An aspartate on a helix of the target is met by four binder residues at once in the starting design. Just beyond it runs a loop rich in leucine, proline and tyrosine, and a second, more polar loop lies nearby. The target is a bacterial polymerase beta nucleotidyltransferase domain-containing protein, and the binder is a 79-residue minibinder that faces it with a set of strands. All structures and outcomes here are model predictions, and none comes from an experiment.

Target sequence: MKYGLTETTVENICAVFARFPEIEKAILYGSRAKGNFKTGSDIDLMLCGEALTSDLRSTIASALDDLLLPYTIDLSVFNELNHAKLREHIERVGVLFYEQPSKALL

Starting binder: SSEEVRRALIRFLEKRGYEPKVTVKGRVLAYKENGDAEEMKRLVSKKFRGVRAKRDVLNGKTVVIFFQLDENKAKVNNN

Backbone model:
């Protein structure tokens, strides 16, 4: 169990991300990354990738919701992030959650 | 409207000690430690049409109750 999430939960989320080559990596942040989460805490994920759009973010979010996980997932895209405090937080406490394995082949 | 049914479901759950959250597709996620998932499923199905419940387990000890709103069929029963 990592960050209060089972391996199966992590694997299911990463399998969704693998369907979208535009996702170069995903960073876990917030209470789960800091280690002060509660049982029902959100899963806070920042997606990174130059080809990501807000339409694609919405499609990814819907695919994650279809997993029927017992969590809410807060999904953000890094290139849309203009808030300096959130950027600093992610750089300080963010944890690599997913990295696209086929990126090196491009 | 399905939004009013969702609000009614949220108030119904809050009265019973849950802290419901709404997902991006409009599912209502409710959590209560040691909640009786079968009792809540029964009460919700009696009060609401088009609302489904699912039980899951967090950390081996915790009961999580999902309530999924079928927006095409959702109604509050007035009987």
């Amino acid at each position: 169990m990592k960050y209060g999430l089972t391996e199966t939960t992590v694997e299911n989320i990463c399998a969704v991300f693998a369907r979208f080559p535009e996702i170069e990596k995903a960073i876990l942040y917030g209470s789960r990354a800091k280690g002060n989460f509660k049982t029902g805490s959100d899963i806070d994920l920042m997606l990174c990738g130059e080809a990501l759009t807000s339409d694609l973010r919405s499609t990814i979010a819907s695919a994650l919701d279809d997993l029927l996980l017992p969590y809410t997932i807060d999904l953000s895209v890094f290139n849309e992030l203009n808030h300096a405090k959130l950027r600093e937080h992610i750089e300080r406490v963010g944890v690599l959650f997913y990295e696209q394995p086929s990126k090196a082949l491009l | 409207s399905s939004e009013e049914v969702r609000r009614a479901l949220i108030r119904f759950l809050e009265k019973r000690g849950y802290e419901p959250k709404v997902t991006v597709k409009g599912r209502v996620l409710a959590y209560k430690e040691n909640g009786d998932a079968e009792e809540m499923k029964r009460l919700v199905s009696k009060k609401f049409r088009g609302v489904r419940a699912k039980r899951d387990v967090l950390n081996g000890k915790t009961v999580v109750i999902f309530f999924q709103l079928d927006e095409n069929k959702a109604k509050v029963n007035n009987n």

Each mutant is built on the running best, initially the starting binder, and its mutations are dropped unless said to be kept. Mutated residues are always the binder's.

## Mutant 1: Lys21 and Arg27

Tyrosine goes in place of Lys21 and leucine in place of Arg27. On the target, Lys21 forms a salt bridge with Asp42, hydrogen-bonds to the Gly40 backbone and rests against Thr72, while Arg27 pairs with Asp65 and touches Leu68. Next to the running best, this variant is predicted to bind worse. It has no reliably modelled placement, and losing two salt bridges is a plausible cause.

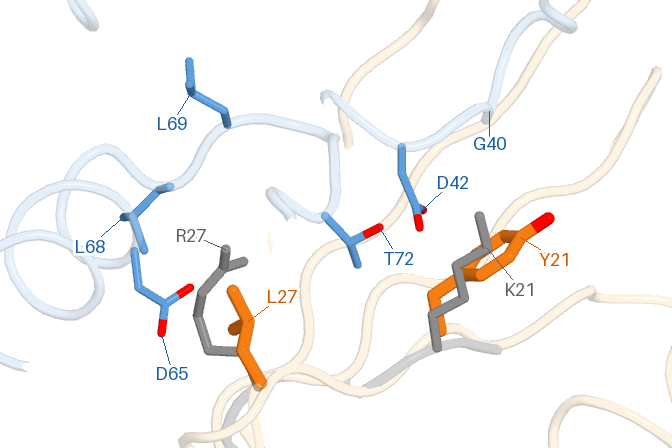
Tyrosine in place of Lys21 and leucine in place of Arg27, with old side chains gray, new ones orange, and target residues including Asp42 and Asp65 blue. Here and below, any dashes link polar atoms that lie close in one sampled model; the description keeps to bonds found in a majority of the models.

## Mutant 2: Lys21 and Thr23

This mutant has threonine in place of Lys21, the partner of target Asp42, and tyrosine in place of Thr23, which hydrogen-bonds to target Asp65. If both are applied, binding is expected to go down. The new contacts are uncertain, but the links to both aspartates probably suffer.

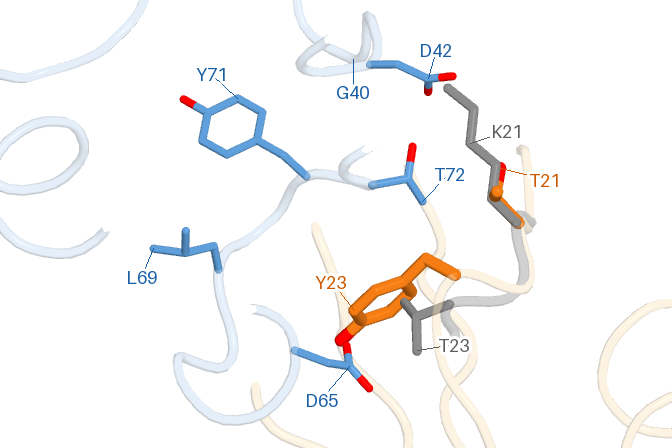
Threonine in place of Lys21 and tyrosine in place of Thr23, near target Asp42, Asp65 and Thr72.

## Mutant 3: Asn59

Leucine goes in place of Asn59, a third-strand residue that only grazes target Gly4 and Thr39. Predicted affinity improves over the running best, and the mutation is kept. Leu59 lies against target Thr39, Pro70 and Tyr71, whose methyl group and rings likely suit a hydrocarbon better than a polar amide.

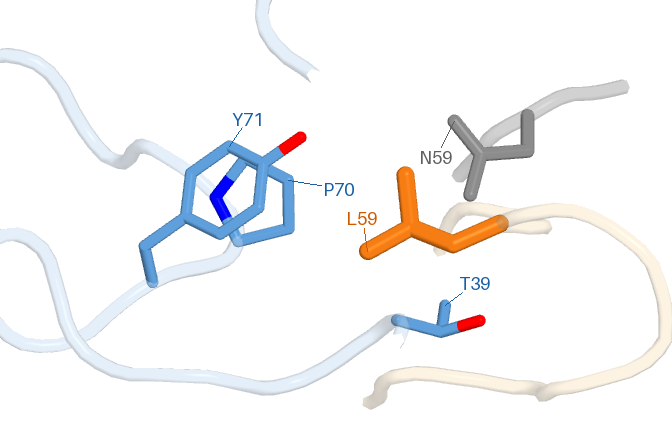
Leucine in place of Asn59, beside target Thr39, Pro70 and Tyr71.

## Mutant 4: Val22 and Val64

Threonine goes in place of Val22, which brushes target Thr72, and glutamine in place of Val64, which sits against target Pro70. The variant is computed to bind far less tightly than the running best. No dependable pose emerges. A longer, polar side chain may fit poorly on the proline, though either mutation could be responsible.

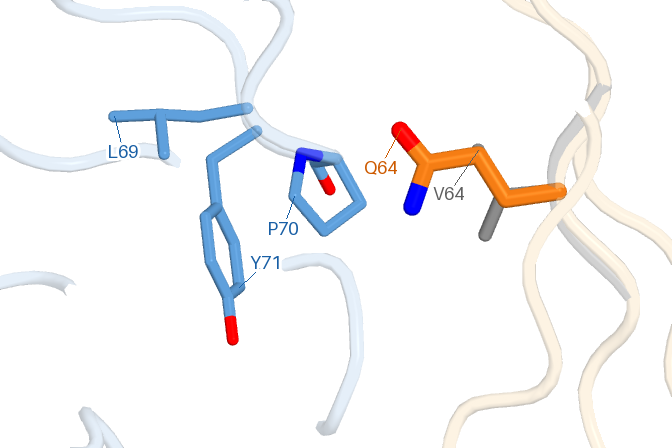
Glutamine in place of Val64, near target Leu69, Pro70 and Tyr71.

## Mutant 5: Lys54

Valine goes in place of Lys54, which just reaches target Leu68 from the third strand. With this mutation, the modelled association seems to hold, and the running best is unchanged. The valine makes no consistent target contact, so the position probably contributes little here.

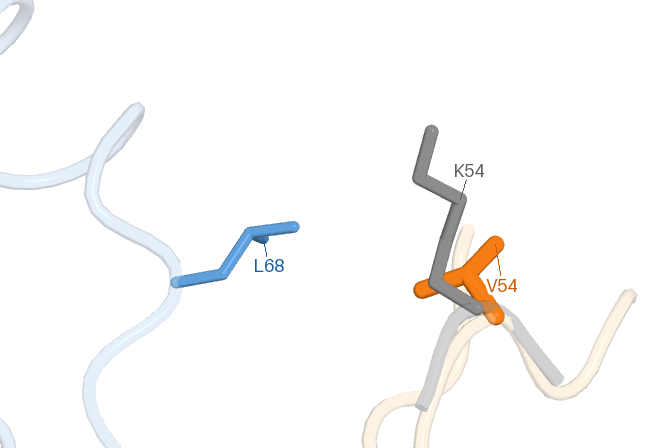
Valine in place of Lys54, with target Leu68.

## Mutant 6: Lys21 and Arg55

The mutations are glutamine in place of Lys21, which pairs with target Asp42, and tyrosine in place of Arg55, which hydrogen-bonds to the backbone of target Leu68. The predicted interaction suffers badly. The binder cannot be placed with confidence, and removing two positive charges facing an acidic site may be why.

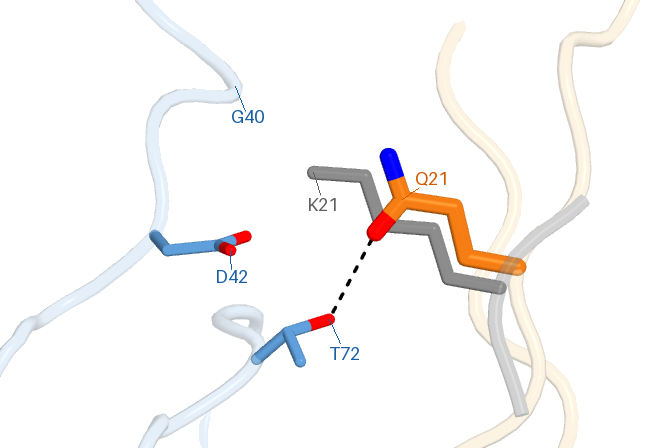
Glutamine in place of Lys21, near target Gly40, Asp42 and Thr72.

## Mutant 7: Lys25 and Phe66

Arginine goes in place of both Lys25 and Phe66. The lysine lies along target Ser62 and Asp65 and pairs with Asp66, while the phenylalanine covers target Leu68, Leu69 and Pro70. Next to the running best, the variant is predicted to bind worse.

Arg25 hydrogen-bonds to target Ser62 but lacks the salt bridge. Arg66 pairs with target Asp65 and bonds to the backbone there and at Leu69, leaving Pro70. Binder Arg27 also loses its bridge to target Asp66. The new polar contacts apparently do not repay those lost.

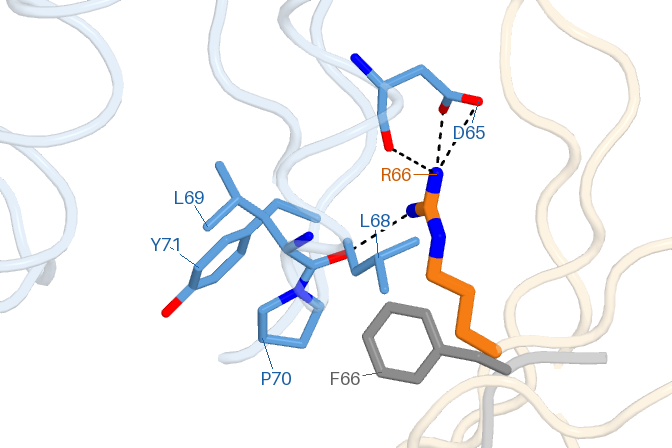
Arginine in place of Phe66, with target Asp65 and Leu68 through Tyr71.

## Mutant 8: Arg27

Lysine goes in place of Arg27, which now pairs with target Asp65 and Asp66, bonds to the Asp65 backbone and touches Leu68. If this mutation is applied, binding is expected to drop. Lys27 keeps only the bridge to target Asp65 and the Leu68 contact. Charge alone seems insufficient, since arginine's broad guanidinium group can reach more partners than a single amine.

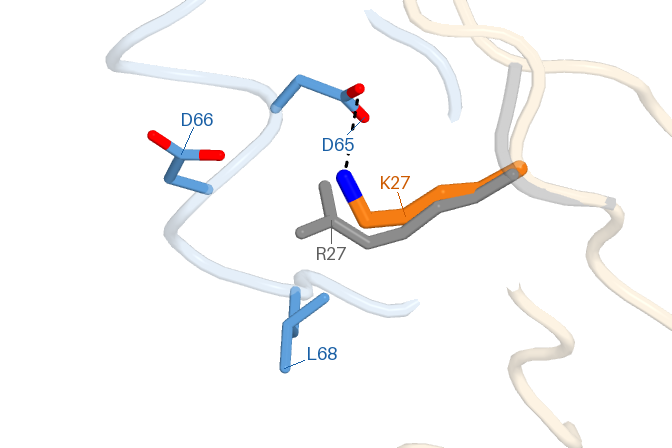
Lysine in place of Arg27, beside target Asp65, Asp66 and Leu68.

## Mutant 9: Leu59

Tyrosine goes in place of Leu59, which rests on target Thr39, Pro70 and Tyr71. Predicted affinity diminishes versus the running best. The resulting pose is uncertain, but the rigid, hydroxyl-bearing ring may be too large or too polar for this patch.

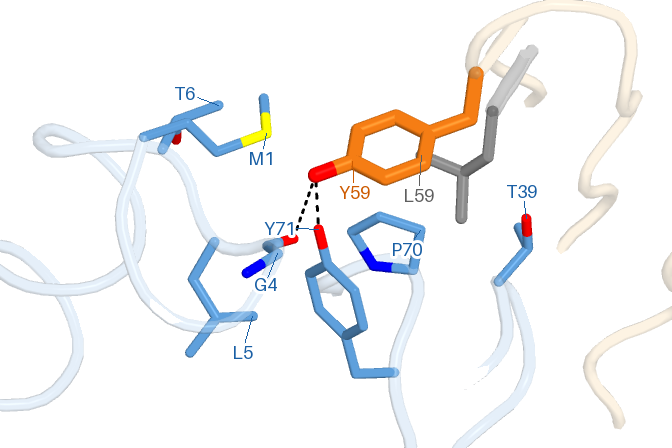
Tyrosine in place of Leu59, with target residues including Gly4, Thr39, Pro70 and Tyr71.

## Mutant 10: Lys21 and Lys25

This mutant has arginine in place of Lys21 and tyrosine in place of Lys25, the respective partners of target Asp42 and Asp66. It is computed to bind much less tightly than the running best, with no trustworthy placement. Tyrosine cannot keep a salt bridge, and arginine may not fit where lysine did, but their effects are not separated.

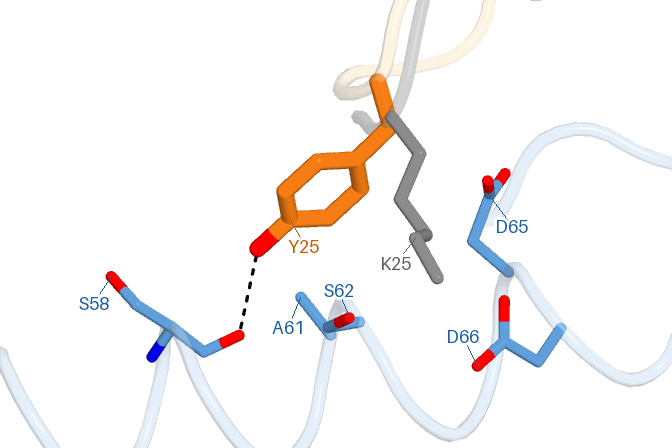
Tyrosine in place of Lys25, near target Ser62, Asp65 and Asp66.

## Mutant 11: Thr23 and Tyr31

Asparagine goes in place of Thr23, which bonds to target Asp65, and serine in place of Tyr31, which lies on target Gly40 and bonds to the Pro70 backbone. With these mutations, the modelled association seems to deteriorate sharply. No contacts can be read reliably. Serine is probably too short to stand in for tyrosine, and asparagine may misalign the bond to the aspartate.

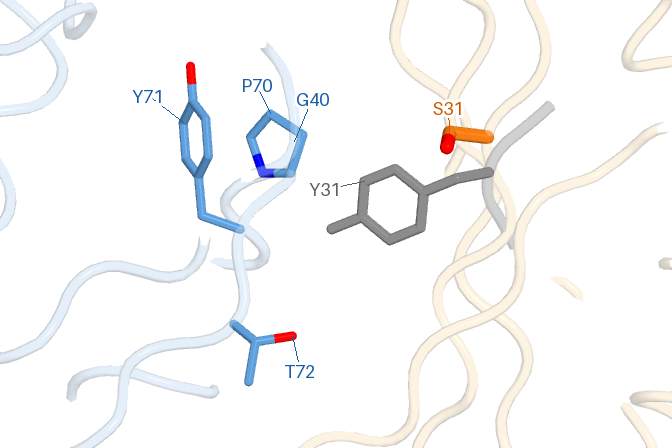
Serine in place of Tyr31, with target Gly40, Pro70, Tyr71 and Thr72.

## Mutant 12: Val24 and Lys54

Alanine goes in place of Val24, a loop residue against target Ala61 and Asp65, and valine in place of Lys54, which skims target Leu68. The predicted interaction benefits, and both mutations are kept. Ala24 touches only target Ala61, and Val54 has no lasting contact. Since Val54 alone is neutral in mutant 5, the alanine likely brings the gain, though the contacts do not explain it.

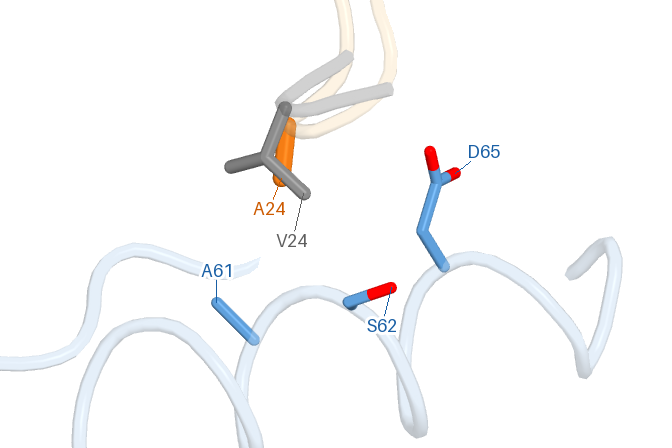
Alanine in place of Val24, beside target Ala61, Ser62 and Asp65.

## Mutant 13: Ala24 and Phe66

Tryptophan goes in place of Ala24, which touches target Ala61, and isoleucine in place of Phe66, which covers target Leu68 through Pro70. Next to the running best, this variant is predicted to bind far better, and both mutations are kept.

Trp24 spreads over Ser58, Ala61, Ser62 and Asp65 of the target helix, and its backbone bonds to that aspartate. Ile66 touches only target Leu68, and binder Leu29 shifts from target Pro70 to Thr72. Wider helix coverage, an easier fit against the loop, or both could account for the gain.

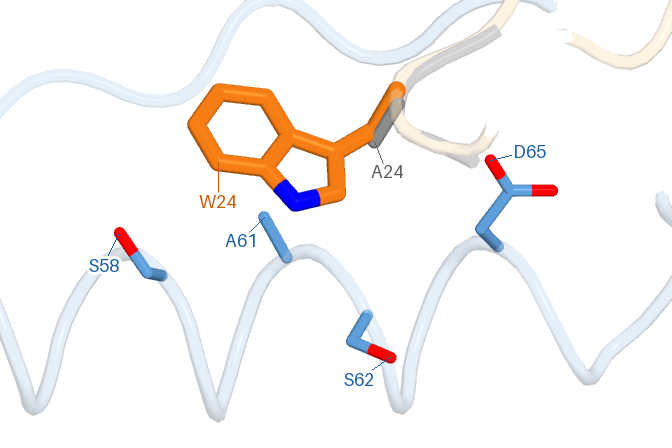
Tryptophan in place of Ala24, with target Ser58, Ala61, Ser62 and Asp65.

## Mutant 14: Val22 and Val57

Histidine goes in place of Val22, at the edge of target Thr72, and methionine in place of Val57, which sits on target Pro70. If both are applied, binding is expected to fall steeply. Each new residue keeps the old contact, while binder Trp24 loses its backbone bond and Leu29 slips back to target Pro70. These small shifts hardly explain the drop. Removing two strand-favoring valines may unsettle the sheet.

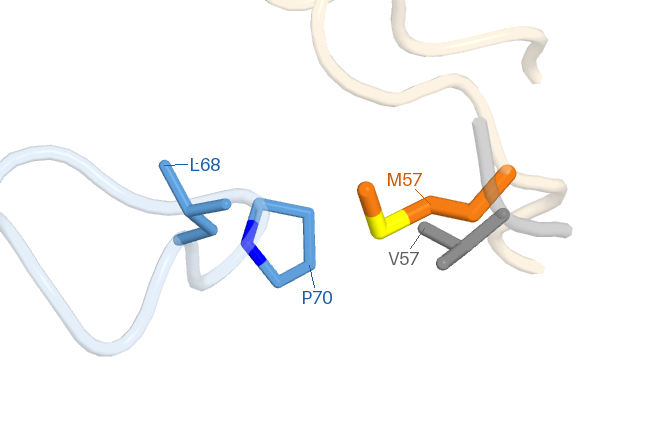
Methionine in place of Val57, near target Leu68 and Pro70.

## Mutant 15: Val22

Isoleucine goes in place of Val22, which has only glancing contact with target Thr72. Predicted affinity is retained, and the running best stays. Ile22 is just as peripheral, and its similar branched shape probably suits the strand equally well.

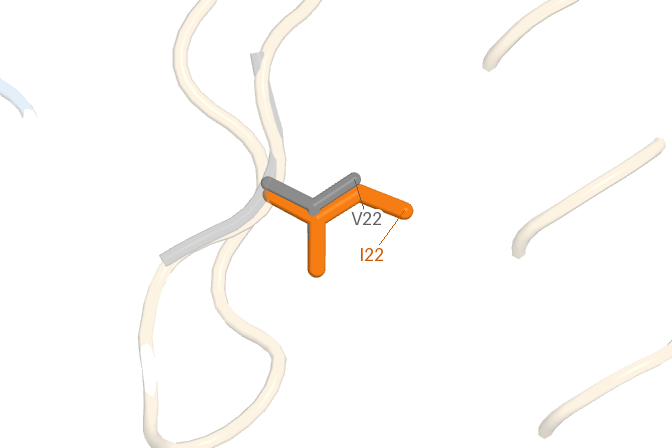
Isoleucine in place of Val22, with no target residue near enough to draw.

## Mutant 16: Thr23 and Ile66

Valine goes in place of Thr23, which bonds to target Asp65, and phenylalanine in place of Ile66, which touches target Leu68. The variant is computed to bind far less tightly than the running best and finds no convincing pose. Valine has threonine's shape without its hydroxyl, so the missing hydrogen bond is a likely factor, though the returning ring may also matter.

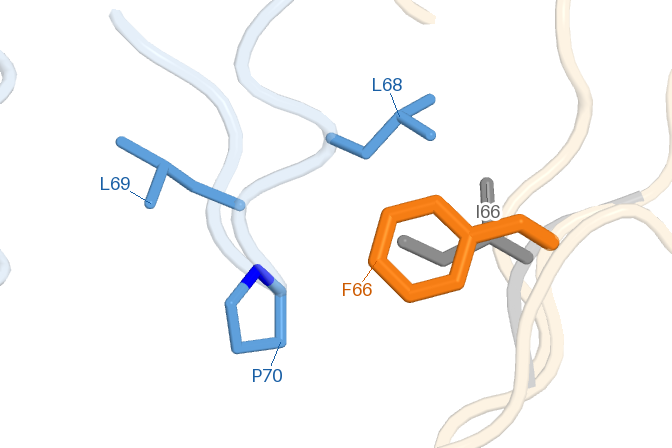
Phenylalanine in place of Ile66, beside target Leu68, Leu69 and Pro70.

## Mutant 17: Trp24 and Arg49

Valine goes in place of Trp24, which lies along the target helix, and leucine in place of Arg49, a loop residue with no regular target contact. The modelled association seems to hold, and neither mutation is kept. Val24 touches target Ala61 and Asp65 and retains the backbone bond, while Leu49 stays clear. Tryptophan's bulk thus looks dispensable, which hints that Ile66 matters in mutant 13.

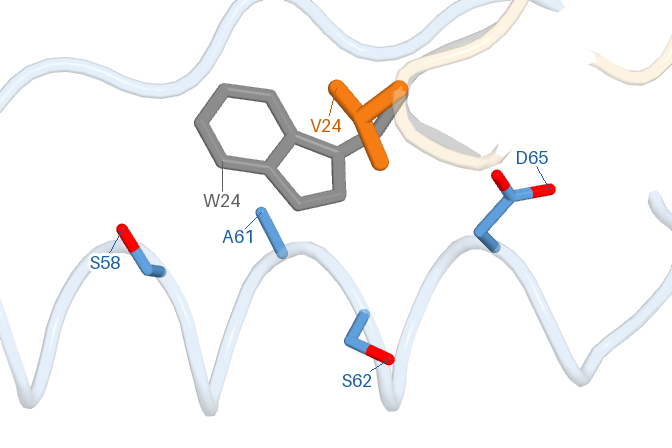
Valine in place of Trp24, with target Ser58, Ala61, Ser62 and Asp65.

## Mutant 18: Thr23

Isoleucine goes in place of Thr23, the first-strand residue hydrogen-bonded to target Asp65. The predicted interaction suffers greatly, and the binder's position becomes uncertain. This lone mutation suggests that the aspartate needs a small, well-placed hydroxyl here, which fits every other mutant at this position.

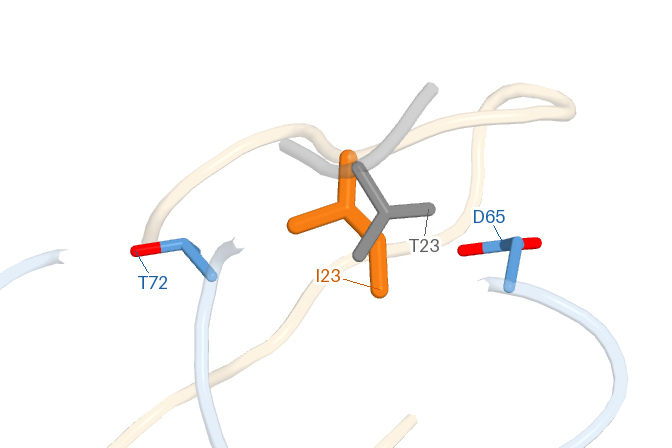
Isoleucine in place of Thr23, near target Asp65 and Thr72.

## Mutant 19: Tyr31 and Thr62

Leucine goes in place of Tyr31, which contacts target Gly40 and the Pro70 backbone, and serine in place of Thr62, which rests on target Thr39. Next to the running best, the variant is predicted to bind about equally well, and it is not kept. Leu31 now meets target Thr39 as Ser62 withdraws. Binder Trp24 loses its backbone bond, and Leu29 moves from target Thr72 to Pro70. New nonpolar contact may offset the lost hydrogen bonds.

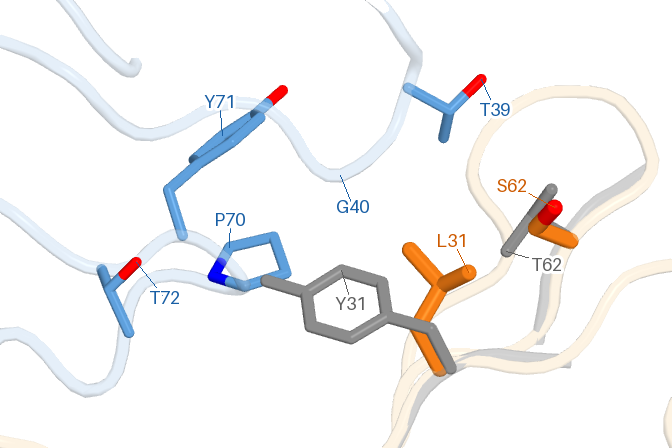
Leucine in place of Tyr31 and serine in place of Thr62, with target Thr39, Gly40 and Pro70.

## What the target wants

The overall best is mutant 13, which has a confidently modelled interface and is predicted to bind far better than the start. It carries tryptophan in place of Val24, valine in place of Lys54, leucine in place of Asn59 and isoleucine in place of Phe66.

Final binder: SSEEVRRALIRFLEKRGYEPKVTWKGRVLAYKENGDAEEMKRLVSKKFRGVRAVRDVLLGKTVVIIFQLDENKAKVNNN

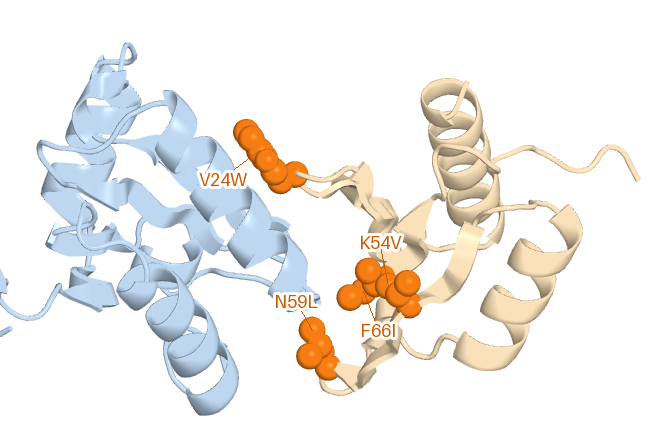
The final complex, with the target pale blue, the binder pale orange, and side chains that differ from the start as orange spheres.

The predictions favor precise polar partners for the target's aspartates: binder Lys21 for Asp42, Thr23 for Asp65, Lys25 for Asp66, and Arg27 spanning Asp65 and Asp66. Single mutations support Thr23 and Arg27 directly, while the case for the lysines rests on paired mutations.

Over the target's Leu68, Pro70, Tyr71 and Thr39, the predictions favor moderately sized aliphatic side chains. Binder Leu59 is the clearest example, accompanied by Leu29, Val57, Val64 and Ile66, with Arg55 bonding to the loop's backbone. There is more latitude elsewhere on the binder. Position 24 accepts nonpolar residues of very different sizes, position 22 takes valine or isoleucine, position 54 takes lysine or valine, and position 31 tolerates leucine, at least alongside Ser62.

The predictions disfavor replacing Thr23, shortening Arg27 to lysine, and putting asparagine or tyrosine at position 59. Less directly, they argue against disturbing Lys21 or Lys25, or bringing polar side chains onto the target's proline loop from positions 64 and 66.